# Interface changes in a nanobody against an endonuclease domain-containing protein

The target was an endonuclease domain-containing protein from Alphaproteobacteria.

Target sequence: MYEFAKAMRNDPTDAEYRLWYHLSNRQLLNHKFRRQHPIPPYIVDFCCIEKKIIIELDGGQHAEDGHAIYDKKRDEFLKNAGYDVIRFWNQEVMKNIDSVIETILYKLEHKY

Starting nanobody (numbered sequentially, without an antibody scheme): EVQLVESGGGLVQAGGSLRLSCVASGITIEDRLLAWYRQPPGNERDWVATIVKRFTEYADSVKGRFTVSRDNAKNTLYLQMNSLEPEDTATYYCWDDEEEIWGQGTLVTVSS

All structures and binding outcomes were predicted computationally rather than measured.

## 1. K53N

Binder K53, in CDR2, only grazed target N80. Judged against the reference, initially the starting design, K53N conferred no appreciable change in predicted binding. N53 hydrogen-bonded to the backbone of target N80, apparently to little benefit, and the change was not kept.

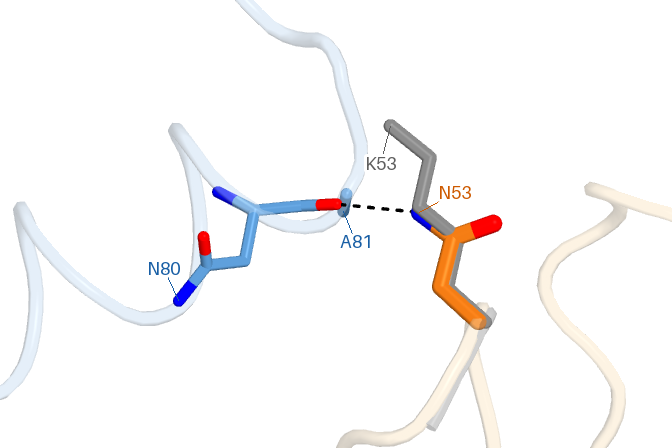
K53N near target N80 and A81, with the old side chain gray, the new one orange and target residues blue. These views use one predicted model apiece and draw its polar contacts as dashes; the description keeps to bonds found in a majority of the models.

## 2. D31N

Binder D31, in CDR1, had no persistent contact with the target. The prediction for D31N was a probable wash. N31 was equally unengaged, which may explain why removing the charge mattered little, and the reference stood.

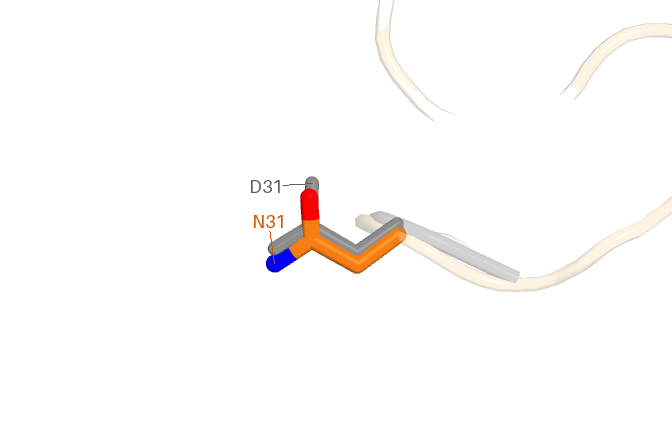
D31N, with no target residue near enough to be drawn.

## 3. E57D and D97Y

Binder E57, in CDR2, lay against target P41 and F77 and formed a salt bridge with K73. Binder D97, in CDR3, hydrogen-bonded to target H37 and Y83. The candidate's affinity was estimated to be far lower than that of the reference. No reliable complex was obtained, so contacts could not explain the loss, and both changes were dropped.

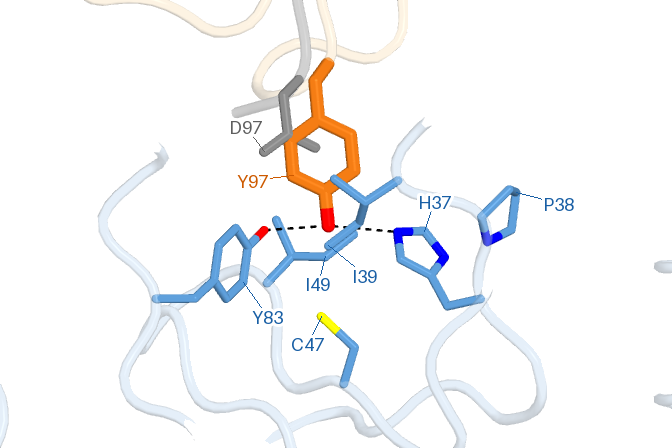
D97Y with target H37, I39, I49 and Y83.

## 4. F55W

Binder F55, in CDR2, rested on N80 in a target helix. With F55W, the modelled interaction was essentially undisturbed. W55 met the same residue, suggesting that the larger ring found nothing further to cover, and phenylalanine was retained.

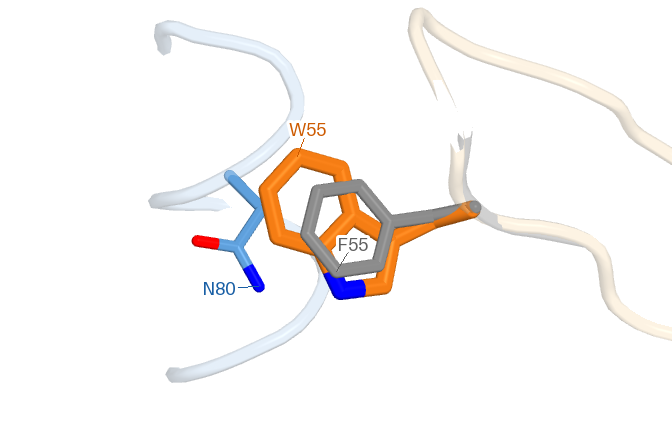
F55W beside target N80.

## 5. A35P and E57D

Binder A35, in CDR1, brushed target P40, while binder E57 engaged target P41, F77 and K73. For this candidate, predicted binding deteriorated sharply, and no dependable binding mode emerged. Proline can distort a backbone, but its effect was not isolated. Neither change was kept.

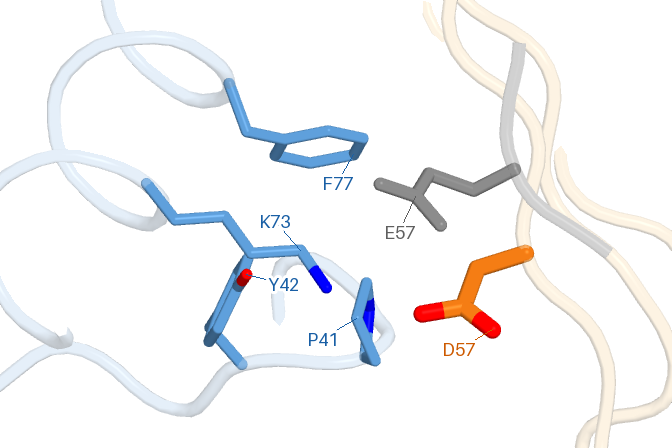
E57D with target P41, Y42, K73 and F77.

## 6. L33H

Binder L33, in CDR1, lightly touched target I39 and A81. When L33H was applied, contact with the target was expected to weaken. The binder could not be placed reliably, although a polar ring plausibly suited these nonpolar neighbors less well. Leucine was retained.

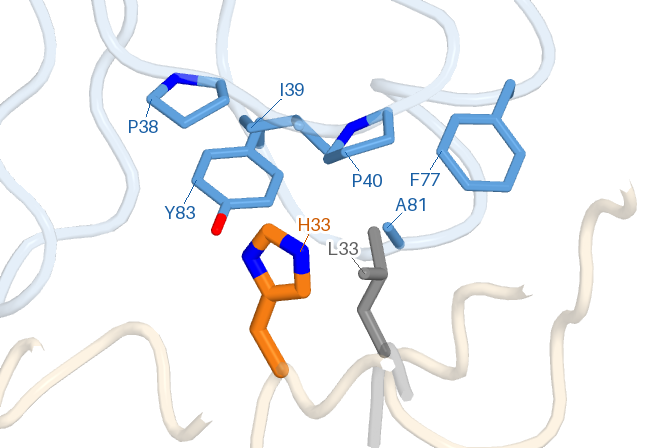
L33H among target I39, P40, F77 and A81.

## 7. D97I

Binder D97 made hydrogen bonds to target H37 and Y83. Relative to the reference, D97I conferred improved predicted binding. I97 exchanged those bonds for packing against I39 in a target strand. A hydrocarbon probably suited this partly nonpolar site better than a carboxylate, which is costly to strip of water. This candidate became the reference.

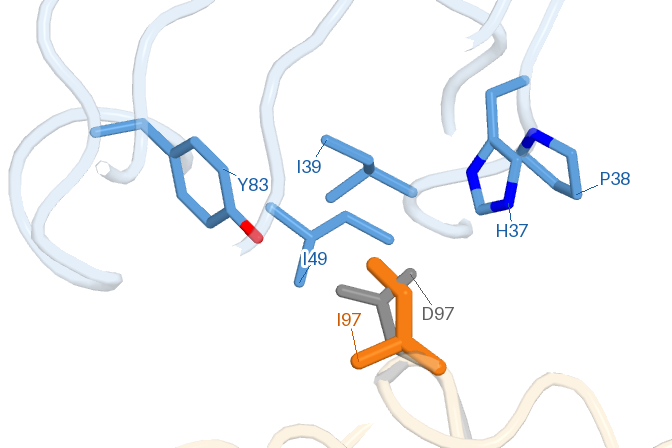
D97I with target H37, I39, I49 and Y83.

## 8. E57D

Binder E57 still contacted target P41 and F77 and paired with K73. E57D alone was computed to be a probable wash and was not kept. The shorter D57 lost the salt bridge and scarcely reached the two rings. Binder T50 lost target F77, while binder E98 gained target I49. The salt bridge thus seemed dispensable, casting suspicion on D97Y and A35P in candidates 3 and 5, albeit in a different background.

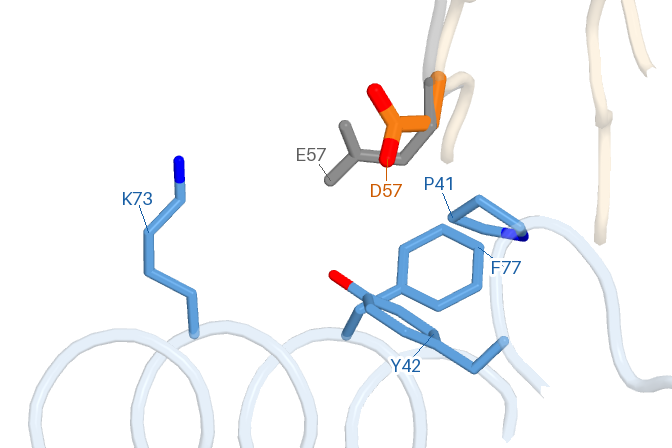
E57D near target P41, K73 and F77.

## 9. F55S

Binder F55 leaned on target N80. The F55S candidate's affinity was estimated to be close to that of the reference, which stood. S55 hydrogen-bonded to target N80, and binder E98 picked up target I49. A polar contact with the amide could apparently stand in for the ring.

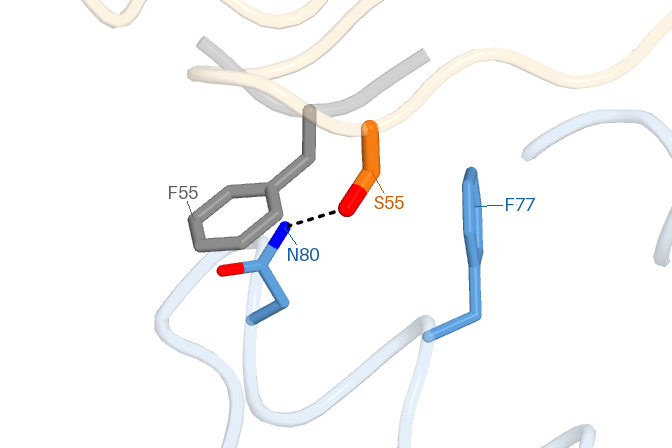
F55S beside target F77 and N80.

## 10. L33W and E100D

Binder L33 skimmed target I39 and P40. Binder E100, in CDR3, lay along target R34, formed a salt bridge with it and hydrogen-bonded to H37. The two changes together undermined the modelled interaction and were discarded. W33 spread over target I39, F77, L78, A81 and Y83, but binder D100 hardly reached target R34 and binder T50 lost target F77. Broader packing at one position did not ensure a better interface.

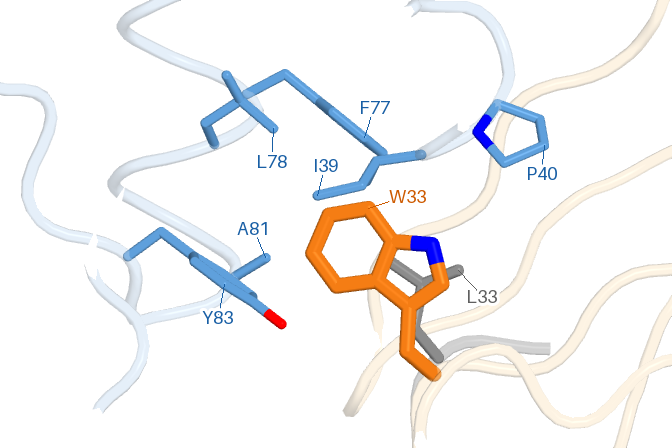
L33W among target I39, F77, L78, A81 and Y83.

## 11. L33R and F55L

Binder L33 made marginal contact with target I39 and P40, and binder F55 covered target N80. Predicted binding deteriorated greatly for this candidate, which gave no trustworthy complex and was set aside. A charge beside nonpolar target residues was a plausible liability, though the changes were not tested separately.

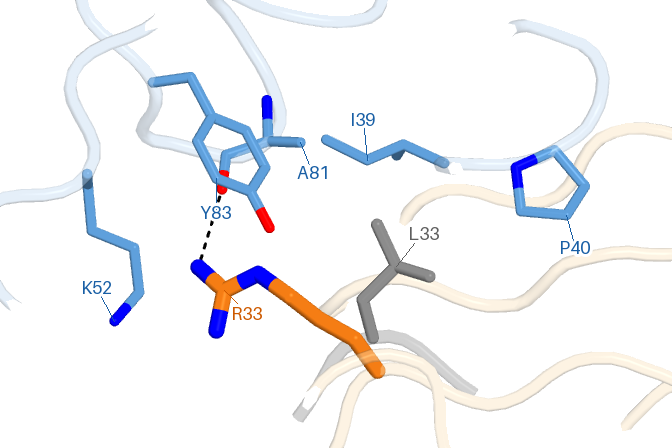
L33R with target I39, P40, K52 and Y83.

## 12. D31N and E100D

Binder D31 had no lasting partner, whereas binder E100 engaged target R34 and H37. When both changes were applied, contact with the target was expected to strengthen, and the candidate became the reference. Neither new side chain touched the target consistently. Binder L33 took over target I39 from binder I97, and binder E98 gained packing on target I49 and a hydrogen bond to Y83. The benefit was perhaps indirect and could not be assigned to either change.

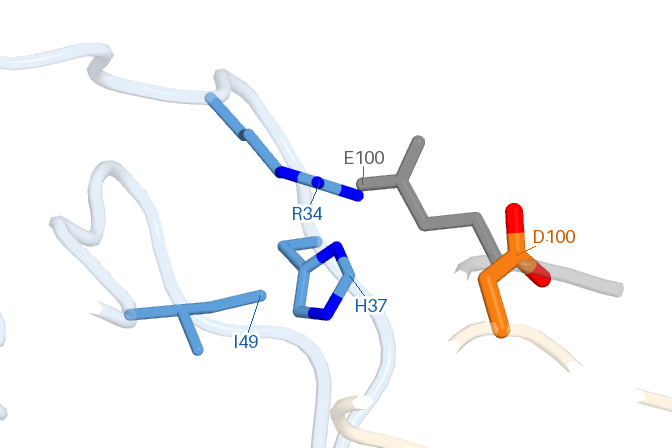
E100D with target R34, H37 and I49.

## 13. I97L and D100E

Binder I97 now sat against target P40, and binder D100 lacked a stable contact. Judged against the reference, the pair conferred improved predicted binding and was carried forward. L97 reached target I39, I49 and Y83, while binder E100 recovered the salt bridge to target R34 and touched I49. Binder T50 gained packing on target P40, although binder L33 and E98 lost their recent contacts. Leucine's shape, glutamate's reach or both may have helped.

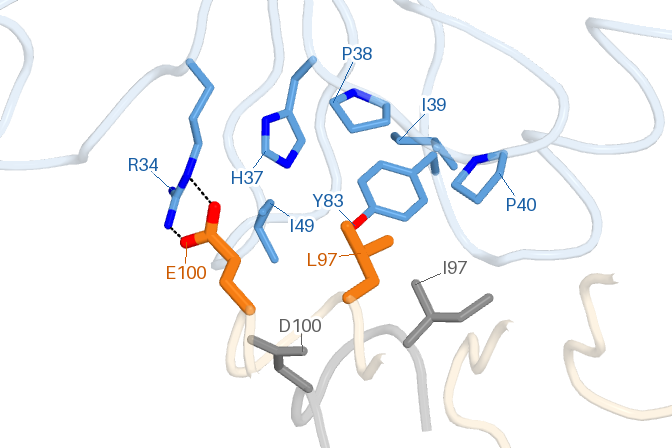
I97L and D100E with target R34, I39, I49 and Y83.

## 14. F55W

Binder F55 remained against target N80 in the updated reference. The prediction for F55W was again a probable wash. W55 found no additional partner, so extra aromatic area seemed unhelpful, and the change was not kept.

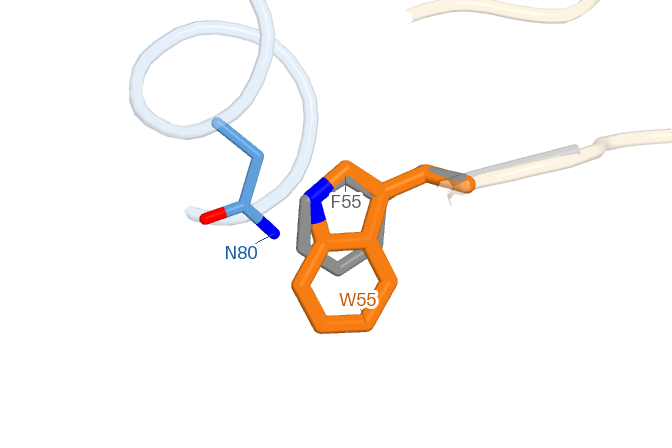
F55W next to target N80.

## 15. F55H and E100K

Binder F55 touched target N80, and binder E100 paired with target R34 and lay against I49. The candidate's affinity was estimated to be far below that of the reference, which was retained. No credible binding mode was found. Repulsion between the lysine and target R34 was a reasonable explanation, but F55H could have contributed.

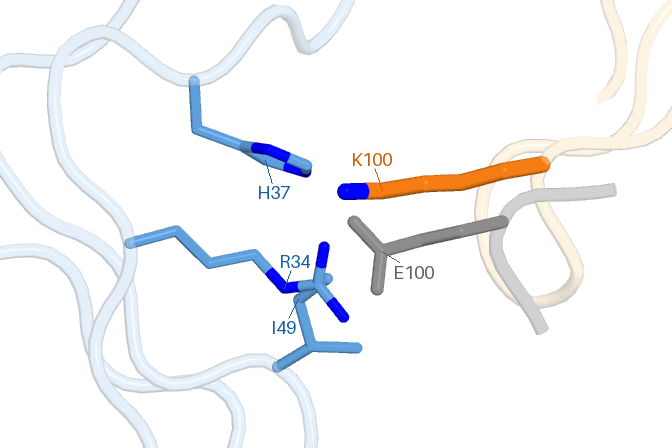
E100K with target R34, H37 and I49.

## 16. F55T

Binder F55 had target N80 as its only partner. Due to F55T, the modelled interaction was reinforced, and the candidate became the reference. T55 hydrogen-bonded to target N80 and packed against F77, although binder L97 lost target I49. Serine had made such a bond without a gain, so threonine's extra methyl group probably supplied useful packing.

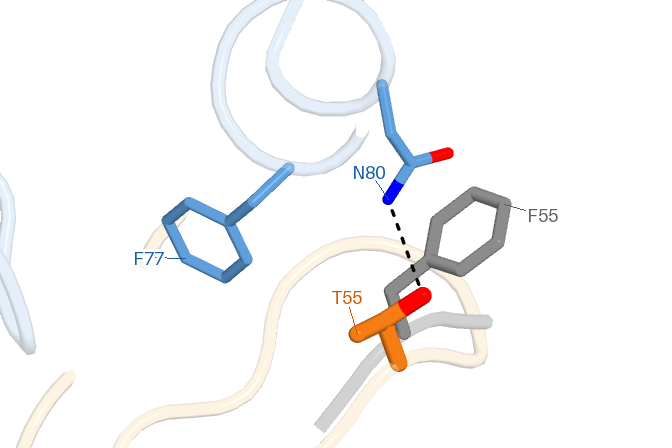
F55T beside target F77 and N80.

## 17. T55F and L97Q

Binder T55 engaged target F77 and N80, and binder L97 contacted target I39 and Y83. For this candidate, predicted binding deteriorated, and the reference stood. F55 touched only target N80, while binder Q97 hydrogen-bonded to target H37 and Y83 and packed against H37 and I49. Binder L33, T50 and K53 lost contacts, binder E98 gained target I49, and binder K63 approached the like-charged target K73. Undoing the favorable threonine probably contributed, leaving glutamine's share uncertain.

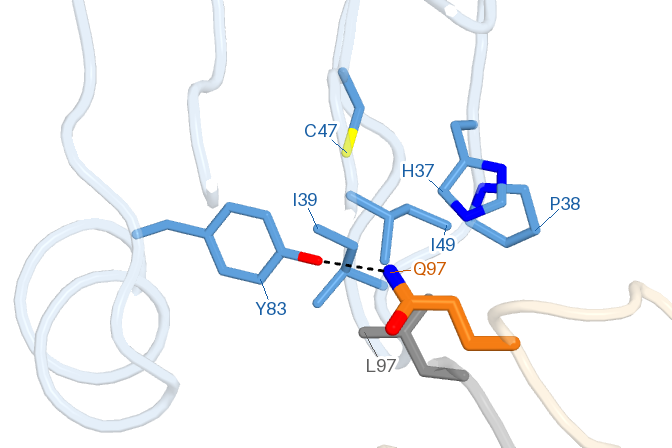
L97Q with target H37, I39, I49 and Y83.

## 18. T50F and E57D

Binder T50, in CDR2, rested on target P40 and hydrogen-bonded to its backbone, while binder E57 lay against target P41 and F77. With both changes applied, contact was expected to weaken greatly. No reliable complex emerged, and neither change was kept. As E57D alone had been tolerated earlier, replacing a small hydrogen-bonding residue with a bulky ring was the likelier cause, though unproven.

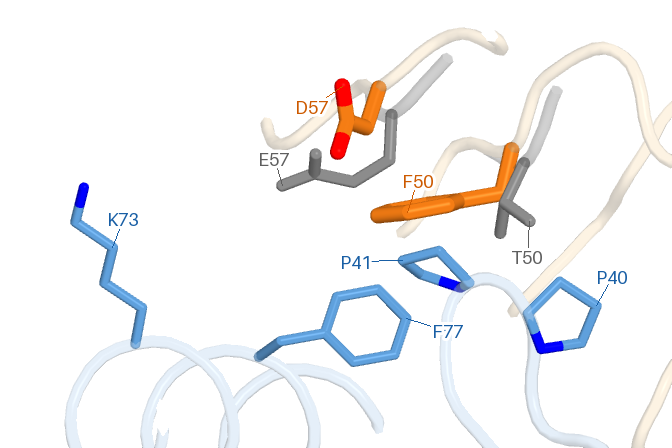
T50F and E57D with target P40, P41, K73 and F77.

## The final design and the target's preferences

Candidate 16 was the best overall. It carried D31N, F55T and D97L, and its predicted binding was far better than that of the starting design.

Final sequence: EVQLVESGGGLVQAGGSLRLSCVASGITIENRLLAWYRQPPGNERDWVATIVKRTTEYADSVKGRFTVSRDNAKNTLYLQMNSLEPEDTATYYCWDLEEEIWGQGTLVTVSS

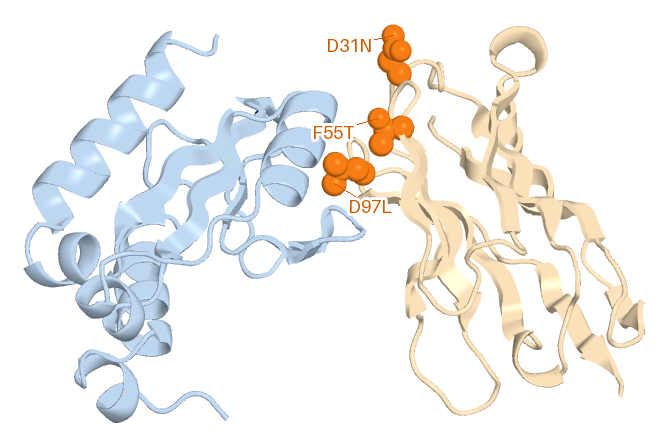
The final complex, with the target pale blue, the binder pale orange and side chains that differ from the start as orange spheres.

The predictions favored a largely nonpolar interface with a few well-placed polar contacts. Aromatic binder residues Y37, W47 and W95 covered target prolines P38, P40 and P41, with the small binder T50 bonding to the P40 backbone. Binder L33, V52, T55 and E57 gathered around target F77, and binder K53 and T55 hydrogen-bonded to target N80.

The favored side chains were a branched aliphatic residue at binder position 97, near target I39, and threonine at 55. An acid was preferred at 100, although its salt bridge to target R34 was not essential. Extra aromatic bulk at 55 offered no predicted gain, and histidine at 33 was disfavored. On the weaker evidence of paired changes, the predictions also argued against tryptophan or arginine at 33, proline at 35, phenylalanine at 50, tyrosine or glutamine at 97, and lysine at 100.